A binder for this site on a DUF2019 domain-containing protein from Eubacteriales had to cover exposed aromatic and aliphatic side chains on a mostly helical surface while accommodating the charged and polar groups around them. The starting binder was a nanobody, numbered here sequentially along its chain, as is the target. All structures and binding effects described were computed, and none was measured in a laboratory.

Target: MEQVQRLIEEFITACMRLQESEEAGDYKTTNLQYDKLKKIRANLRTIGKHAFEEIIPLISNENIYVRYNAAFSIIPIEPEKARNTLNEIANSRGIIAFTSKMTLQEWDNGNLKFD

Starting nanobody: EVQLVESGGGQVETGGSLRLSCQASGSYGEVFTRAWFRQRPGKEREFVATIGRKEDKTTYGSSVKGRFTISRDNAKSTVYLQMNSLKPEDTAVYYCYAFNGQFFSWGQGTQVTVSS

This is the structural model for those sequences.
Amino acid sequence: MEQVQRLIEEFITACMRLQESEEAGDYKTTNLQYDKLKKIRANLRTIGKHAFEEIIPLISNENIYVRYNAAFSIIPIEPEKARNTLNEIANSRGIIAFTSKMTLQEWDNGNLKFD
Amino acid sequence: EVQLVESGGGQVETGGSLRLSCQASGSYGEVFTRAWFRQRPGKEREFVATIGRKEDKTTYGSSVKGRFTISRDNAKSTVYLQMNSLKPEDTAVYYCYAFNGQFFSWGQGTQVTVSS
């Protein structure tokens, strides 16, 4: 419970830092935050299904990078919610809109990996 | 762990040509969707071109369509951007953006400068 809450807070923090670094053109920090999010997802998955499911409410977060990364993470368990969220983001502006559009394309092509 | 390395940038006259490369290393050995973005001075990064797993899925930004061509060599894990009829407004840092099956990564960028 306490560990899961901490990981969810770290997930949100990493997404916000990802947004800052991407908008500033800081490619090294941006890439590091994507790697950190991968590790957080793996840790939640190791704890269990209920821990990983705590990502689901984050698709409604006010921060668009939190919504994107949450939607990507939950594709295997809530595909309809994930697709709806990714479509909404893809219709917005900026790099994250492009990222969402490409995520949807790779999903449709069968190229996503969740392990 | 995963690295994208852009190369081929440099200085060229208006009307000239350059060919950029984006080579992937690490777990990117397989066919991945890749894109080129650029950041012109004082502007945010903008989309240039993308190529899917197969070379038949390409898309271009409106400002480069007809002048730039994206292609890939999967044996070398490399994507190319052929830039022809270059203009001063093409001056930018060009970035490779690629998907590794789990998330996207940026390369460090390569500078292209087009002189009048």

The nanobody initially surrounded target F98 with A35, F37, F47 and Y97, while its CDR3 stretched from target Y34 to K113. Each variant was compared with the parent, the best design up to that point.

With A to Y at position 35, R to S at 53, Q to D at 102 and F to D at 103, the binder was predicted to bind about as before. The aspartates formed salt bridges with target R41 and K38, but the ring contact with target Y34 disappeared, so gains and losses may have cancelled.

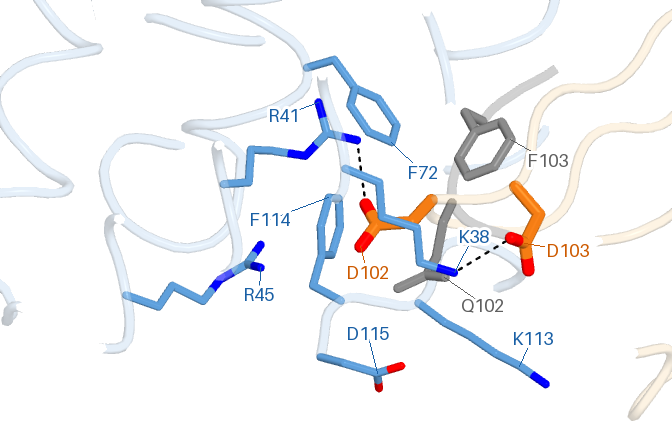
Q to D at 102 and F to D at 103 near target K38 and R41, with old side chains gray, new ones orange and target residues blue. These views use one predicted model apiece and draw its polar contacts as dashes; only those that persist from model to model count as bonds in the text.

R to Y at position 53, in CDR2, was evaluated alone, and the prediction was neutral. The arginine's hydrogen bond to target N111 vanished and the tyrosine found no steady partner, suggesting that this bond contributed little.

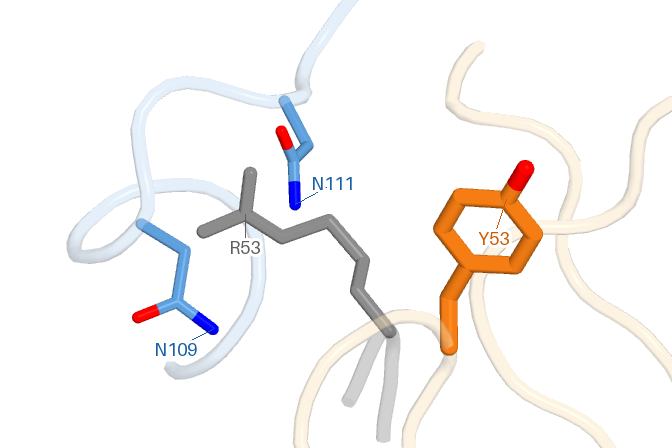
R to Y at 53, with target N109 and N111.

The variant combining R to Y at position 53, Y to W at 97, G to I at 101 and F to D at 103 was predicted to bind less tightly. W97 reached target M102 but gave up the hydrogen bond to target T99. D103 sat near the like charge of target D35, a plausible additional cost.

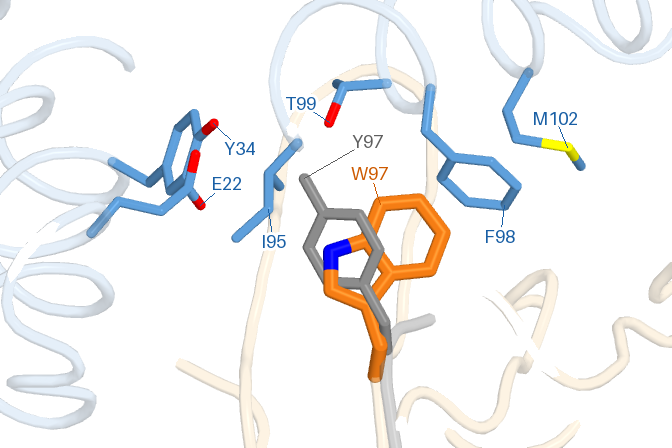
Y to W at 97, with target F98, T99 and M102.

Q to G at position 102 showed reduced binding in the model. Removing the side chain cost a hydrogen bond to target K38 and contact with K113, and neighboring binder F103 lost target Y34.

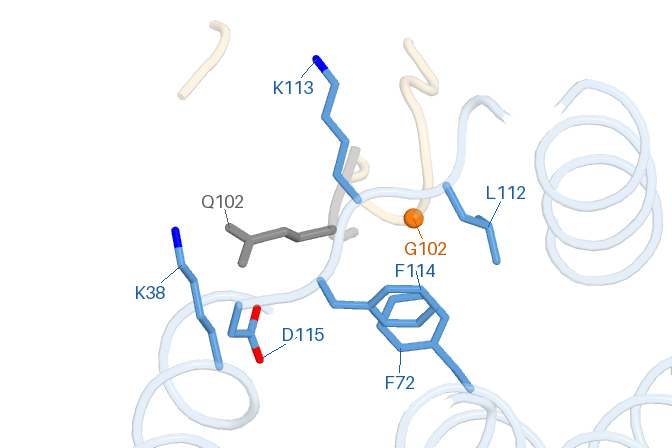
Q to G at 102, with target K38, F72 and K113.

With R to Y at position 53, Y to R at 97, F to Y at 103 and F to L at 104, weaker binding was expected. R97 gained a salt bridge with target E22 but left F98, and L104 traded target T99 and M102 for Y34. The new charge pair may not have repaid the lost nonpolar contact.

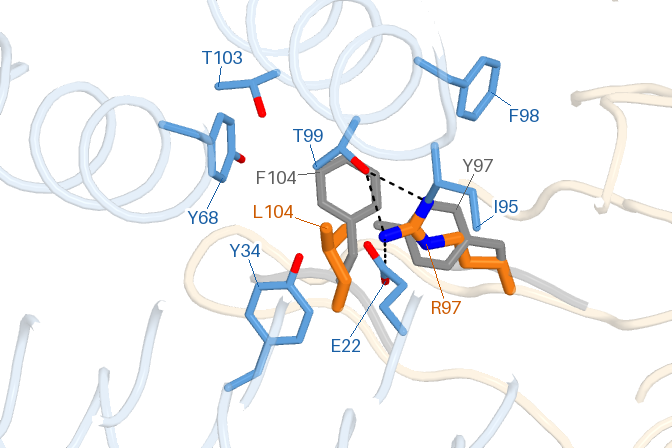
Y to R at 97 and F to L at 104, with target E22, Y34, F98 and T99.

For D to G at position 56, Q to G at 102, F to Y at 103 and F to A at 104, the computed verdict was neutral. A104 met target Y34, binder F99 reached target T99 and M102, and binder R53 paired with target E106. These gains may have offset the missing glutamine.

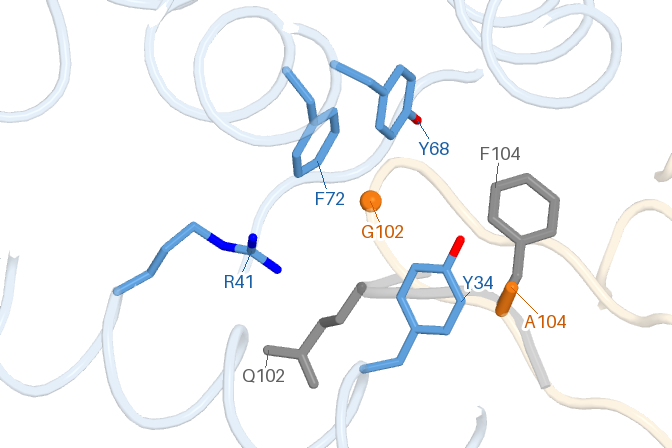
Q to G at 102 and F to A at 104 near target Y34, R41, Y68 and F72, with the old binder overlaid on the new pose.

The complex with only F to A at position 104 was predicted to be tighter, and this variant became the parent. The phenylalanine had rested against target T99 and M102, whereas alanine merely grazed its surroundings. Binder F99 reached target T99, and binder E30 and R53 formed salt bridges with target K113 and E106. Removing the ring probably let the nanobody settle more comfortably.

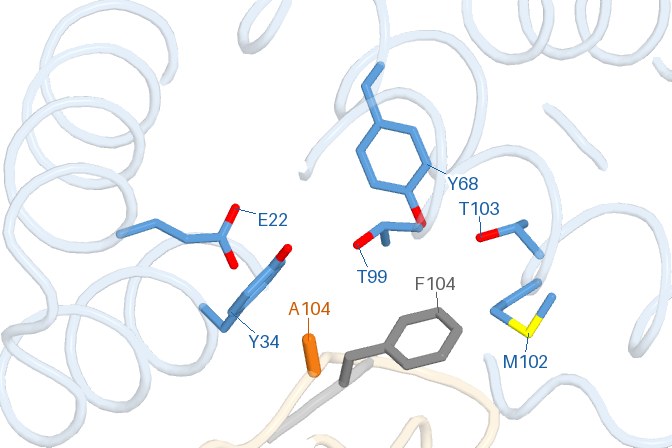
F to A at 104, with target Y34, T99 and M102.

On this parent, Q to G at position 102 showed a large drop in predicted binding. The glutamine had lain against target K38 and F72 and hydrogen-bonded to D115. Glycine offered just a backbone bond to target R41, apparently too little in these surroundings.

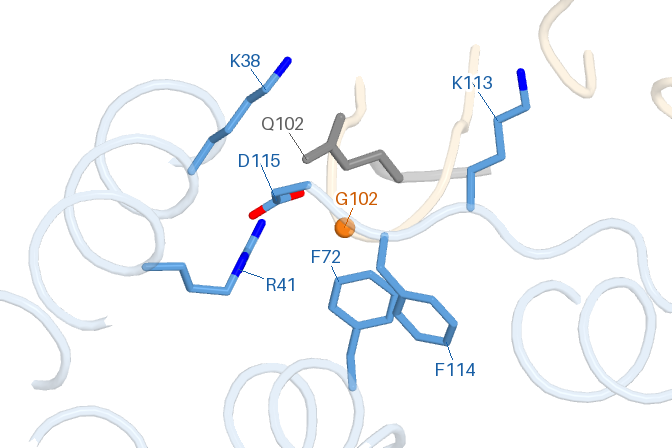
Q to G at 102, with target K38, R41, F72 and D115.

With T to A at position 33, Y to W at 97 and G to E at 101, the binder was expected to bind less avidly. Hydrogen bonds from positions 33 and 97 to target E106 and T99 disappeared, as did the salt bridges of binder E30 and R53. These polar losses may explain the decline.

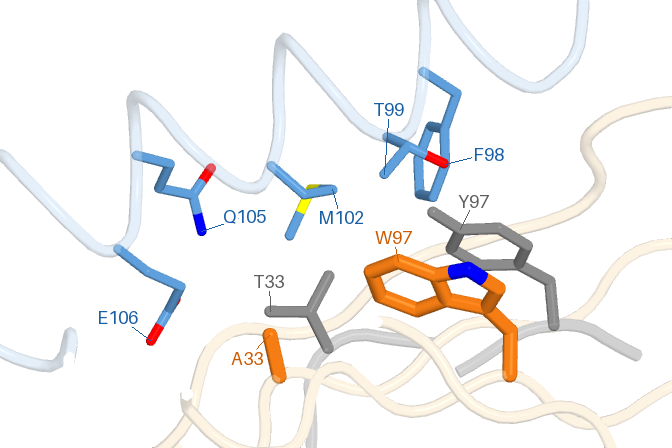
Y to W at 97 and T to A at 33, with target F98, T99 and E106.

A to G at position 35, R to K at 53, Y to Q at 97 and F to Y at 103 drew a strongly unfavorable prediction. Neither G35 nor Q97 retained contact with target F98, probably leaving its ring poorly covered, and K53 did not preserve the salt bridge to target E106.

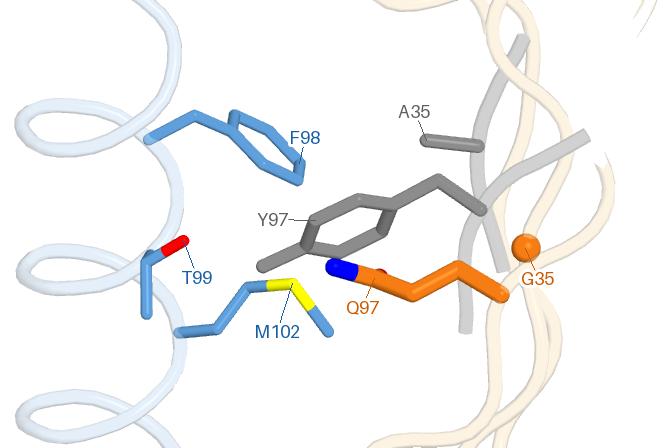
Y to Q at 97 and A to G at 35, with target F98, T99 and M102.

The variant carrying Y to F at position 97, G to D at 101, Q to N at 102 and F to W at 103 was modelled as binding far less tightly. F97 lacked the hydroxyl that had bonded to target T99, and the shorter N102 missed target K38 and D115. No single mutation could be blamed.

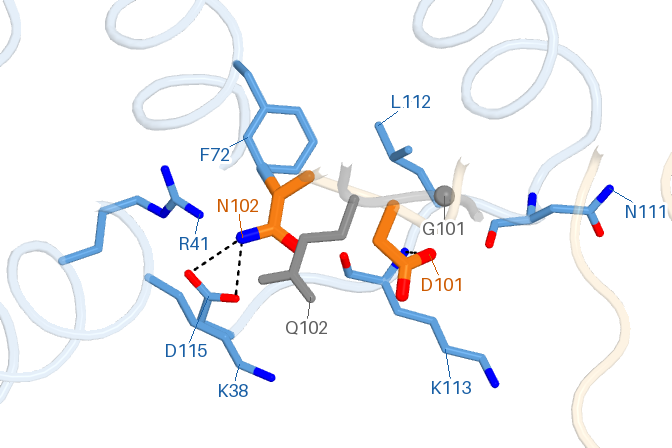
Q to N at 102 and G to D at 101, with target K38, F72, K113 and D115.

R to G at position 53 showed reduced predicted binding. Contact with target N111 was lost, along with the salt bridge to E106. That bridge had been absent when tyrosine was tolerated here, which may explain the difference.

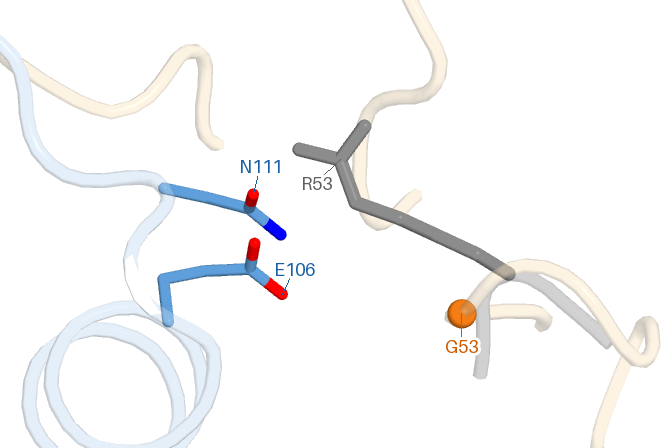
R to G at 53, with target E106 and N111.

With R to I at position 53, Y to M at 97 and A to Y at 104, much weaker binding was expected. Y104 hydrogen-bonded to target T99 and T103, but binder F99 lost both residues and M97 left target F98. Restoring a ring at 104 may have displaced better contacts.

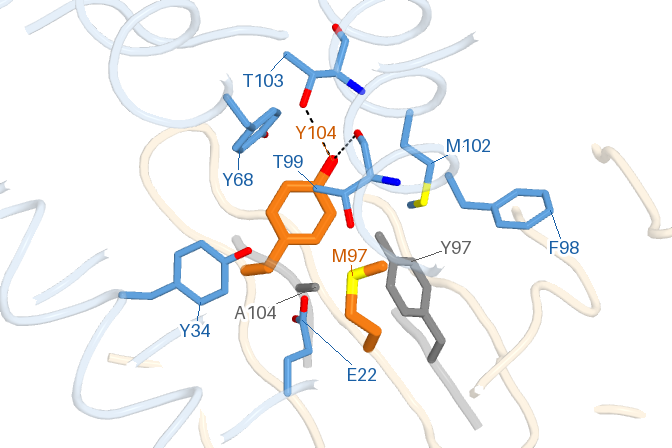
A to Y at 104 and Y to M at 97, with target F98, T99 and T103.

N to K at position 100 was evaluated, and the prediction was strongly unfavorable. A backbone hydrogen bond to target K113 disappeared, and lysine made no lasting contact. That alone hardly explained so large a drop; asparagine may have helped shape CDR3.

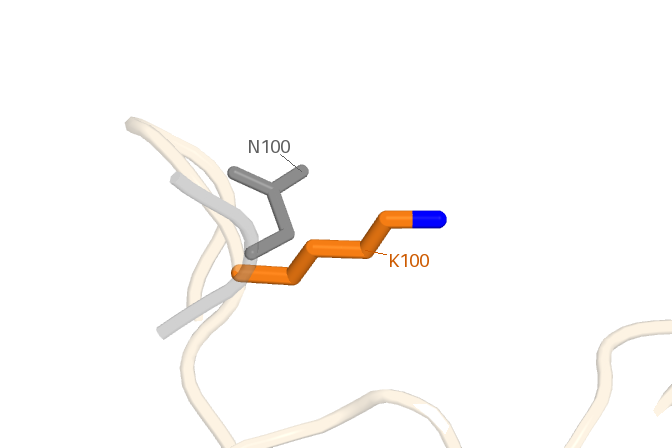
N to K at 100, with no target residue near enough to draw.

The variant with G to L at position 52, F to L at 99 and Q to G at 102 was predicted to bind more tightly and became the parent. L52 brushed target M102, Q105 and N109, while L99 kept target M102 and E106. The G102 backbone bonded to target Y68, and binder F103 gained target K38 and R41. Glycine, costly alone, perhaps suited a loop rearranged around the smaller L99.

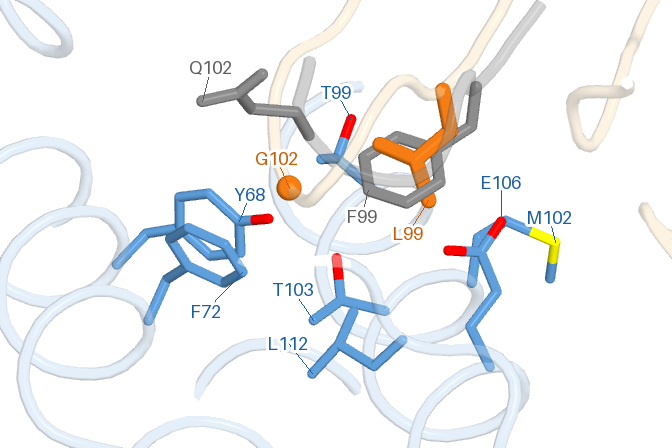
F to L at 99 and Q to G at 102, with target Y68, F72, M102 and E106.

T to L at position 33, L to F at 52, G to D at 101 and A to V at 104 together showed improved predicted binding and were kept. L33 gave up a hydrogen bond to target E106, but both it and F52 lay against target M102. D101 bonded to the backbone of target K113, and V104 stayed on target Y34. Fuller nonpolar coverage plausibly helped, though no mutation was isolated.

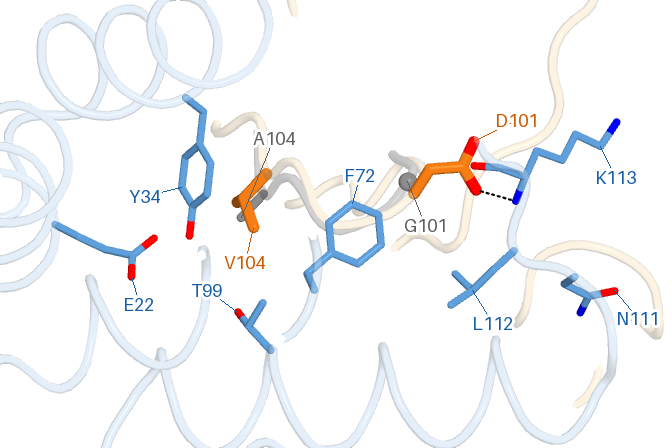
A to V at 104 and G to D at 101, with target Y34 and K113.

This last variant was the best overall, with a confidently modelled interface and far better predicted binding than the start.

Final nanobody: EVQLVESGGGQVETGGSLRLSCQASGSYGEVFLRAWFRQRPGKEREFVATIFRKEDKTTYGSSVKGRFTISRDNAKSTVYLQMNSLKPEDTAVYYCYALNDGFVSWGQGTQVTVSS

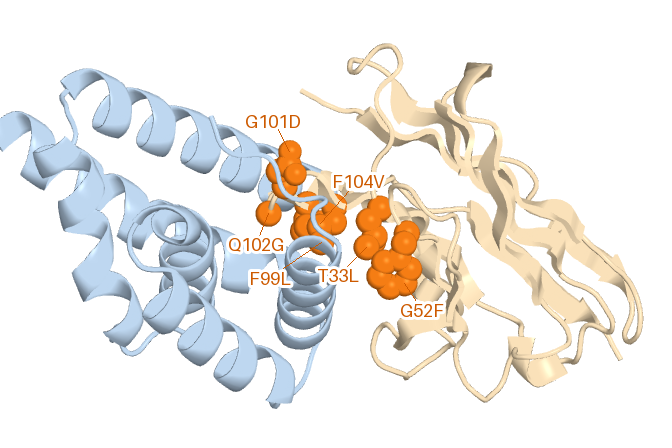
The final complex, with the target pale blue, the binder pale orange and side chains differing from the start as orange spheres.

The predictions favored nonpolar cover for target F98 from binder A35, F37, F47 and Y97, and for target M102 from L33, F52 and L99. Every variant replacing Y97 fared worse, though always alongside other mutations, so its ring and its hydrogen bond to target T99 seemed worth keeping. Binder W106 held target E22, T30, N31 and I95 but was never varied.

In CDR3, the favored pattern was asparagine at 100, a hydrogen-bonding partner for the target K113 backbone at 101, phenylalanine at 103 against target Y34, and a small aliphatic residue at 104. The predictions argued against a ring at 104, lysine at 100, glycine at 53, and glycine at 102 without accompanying changes.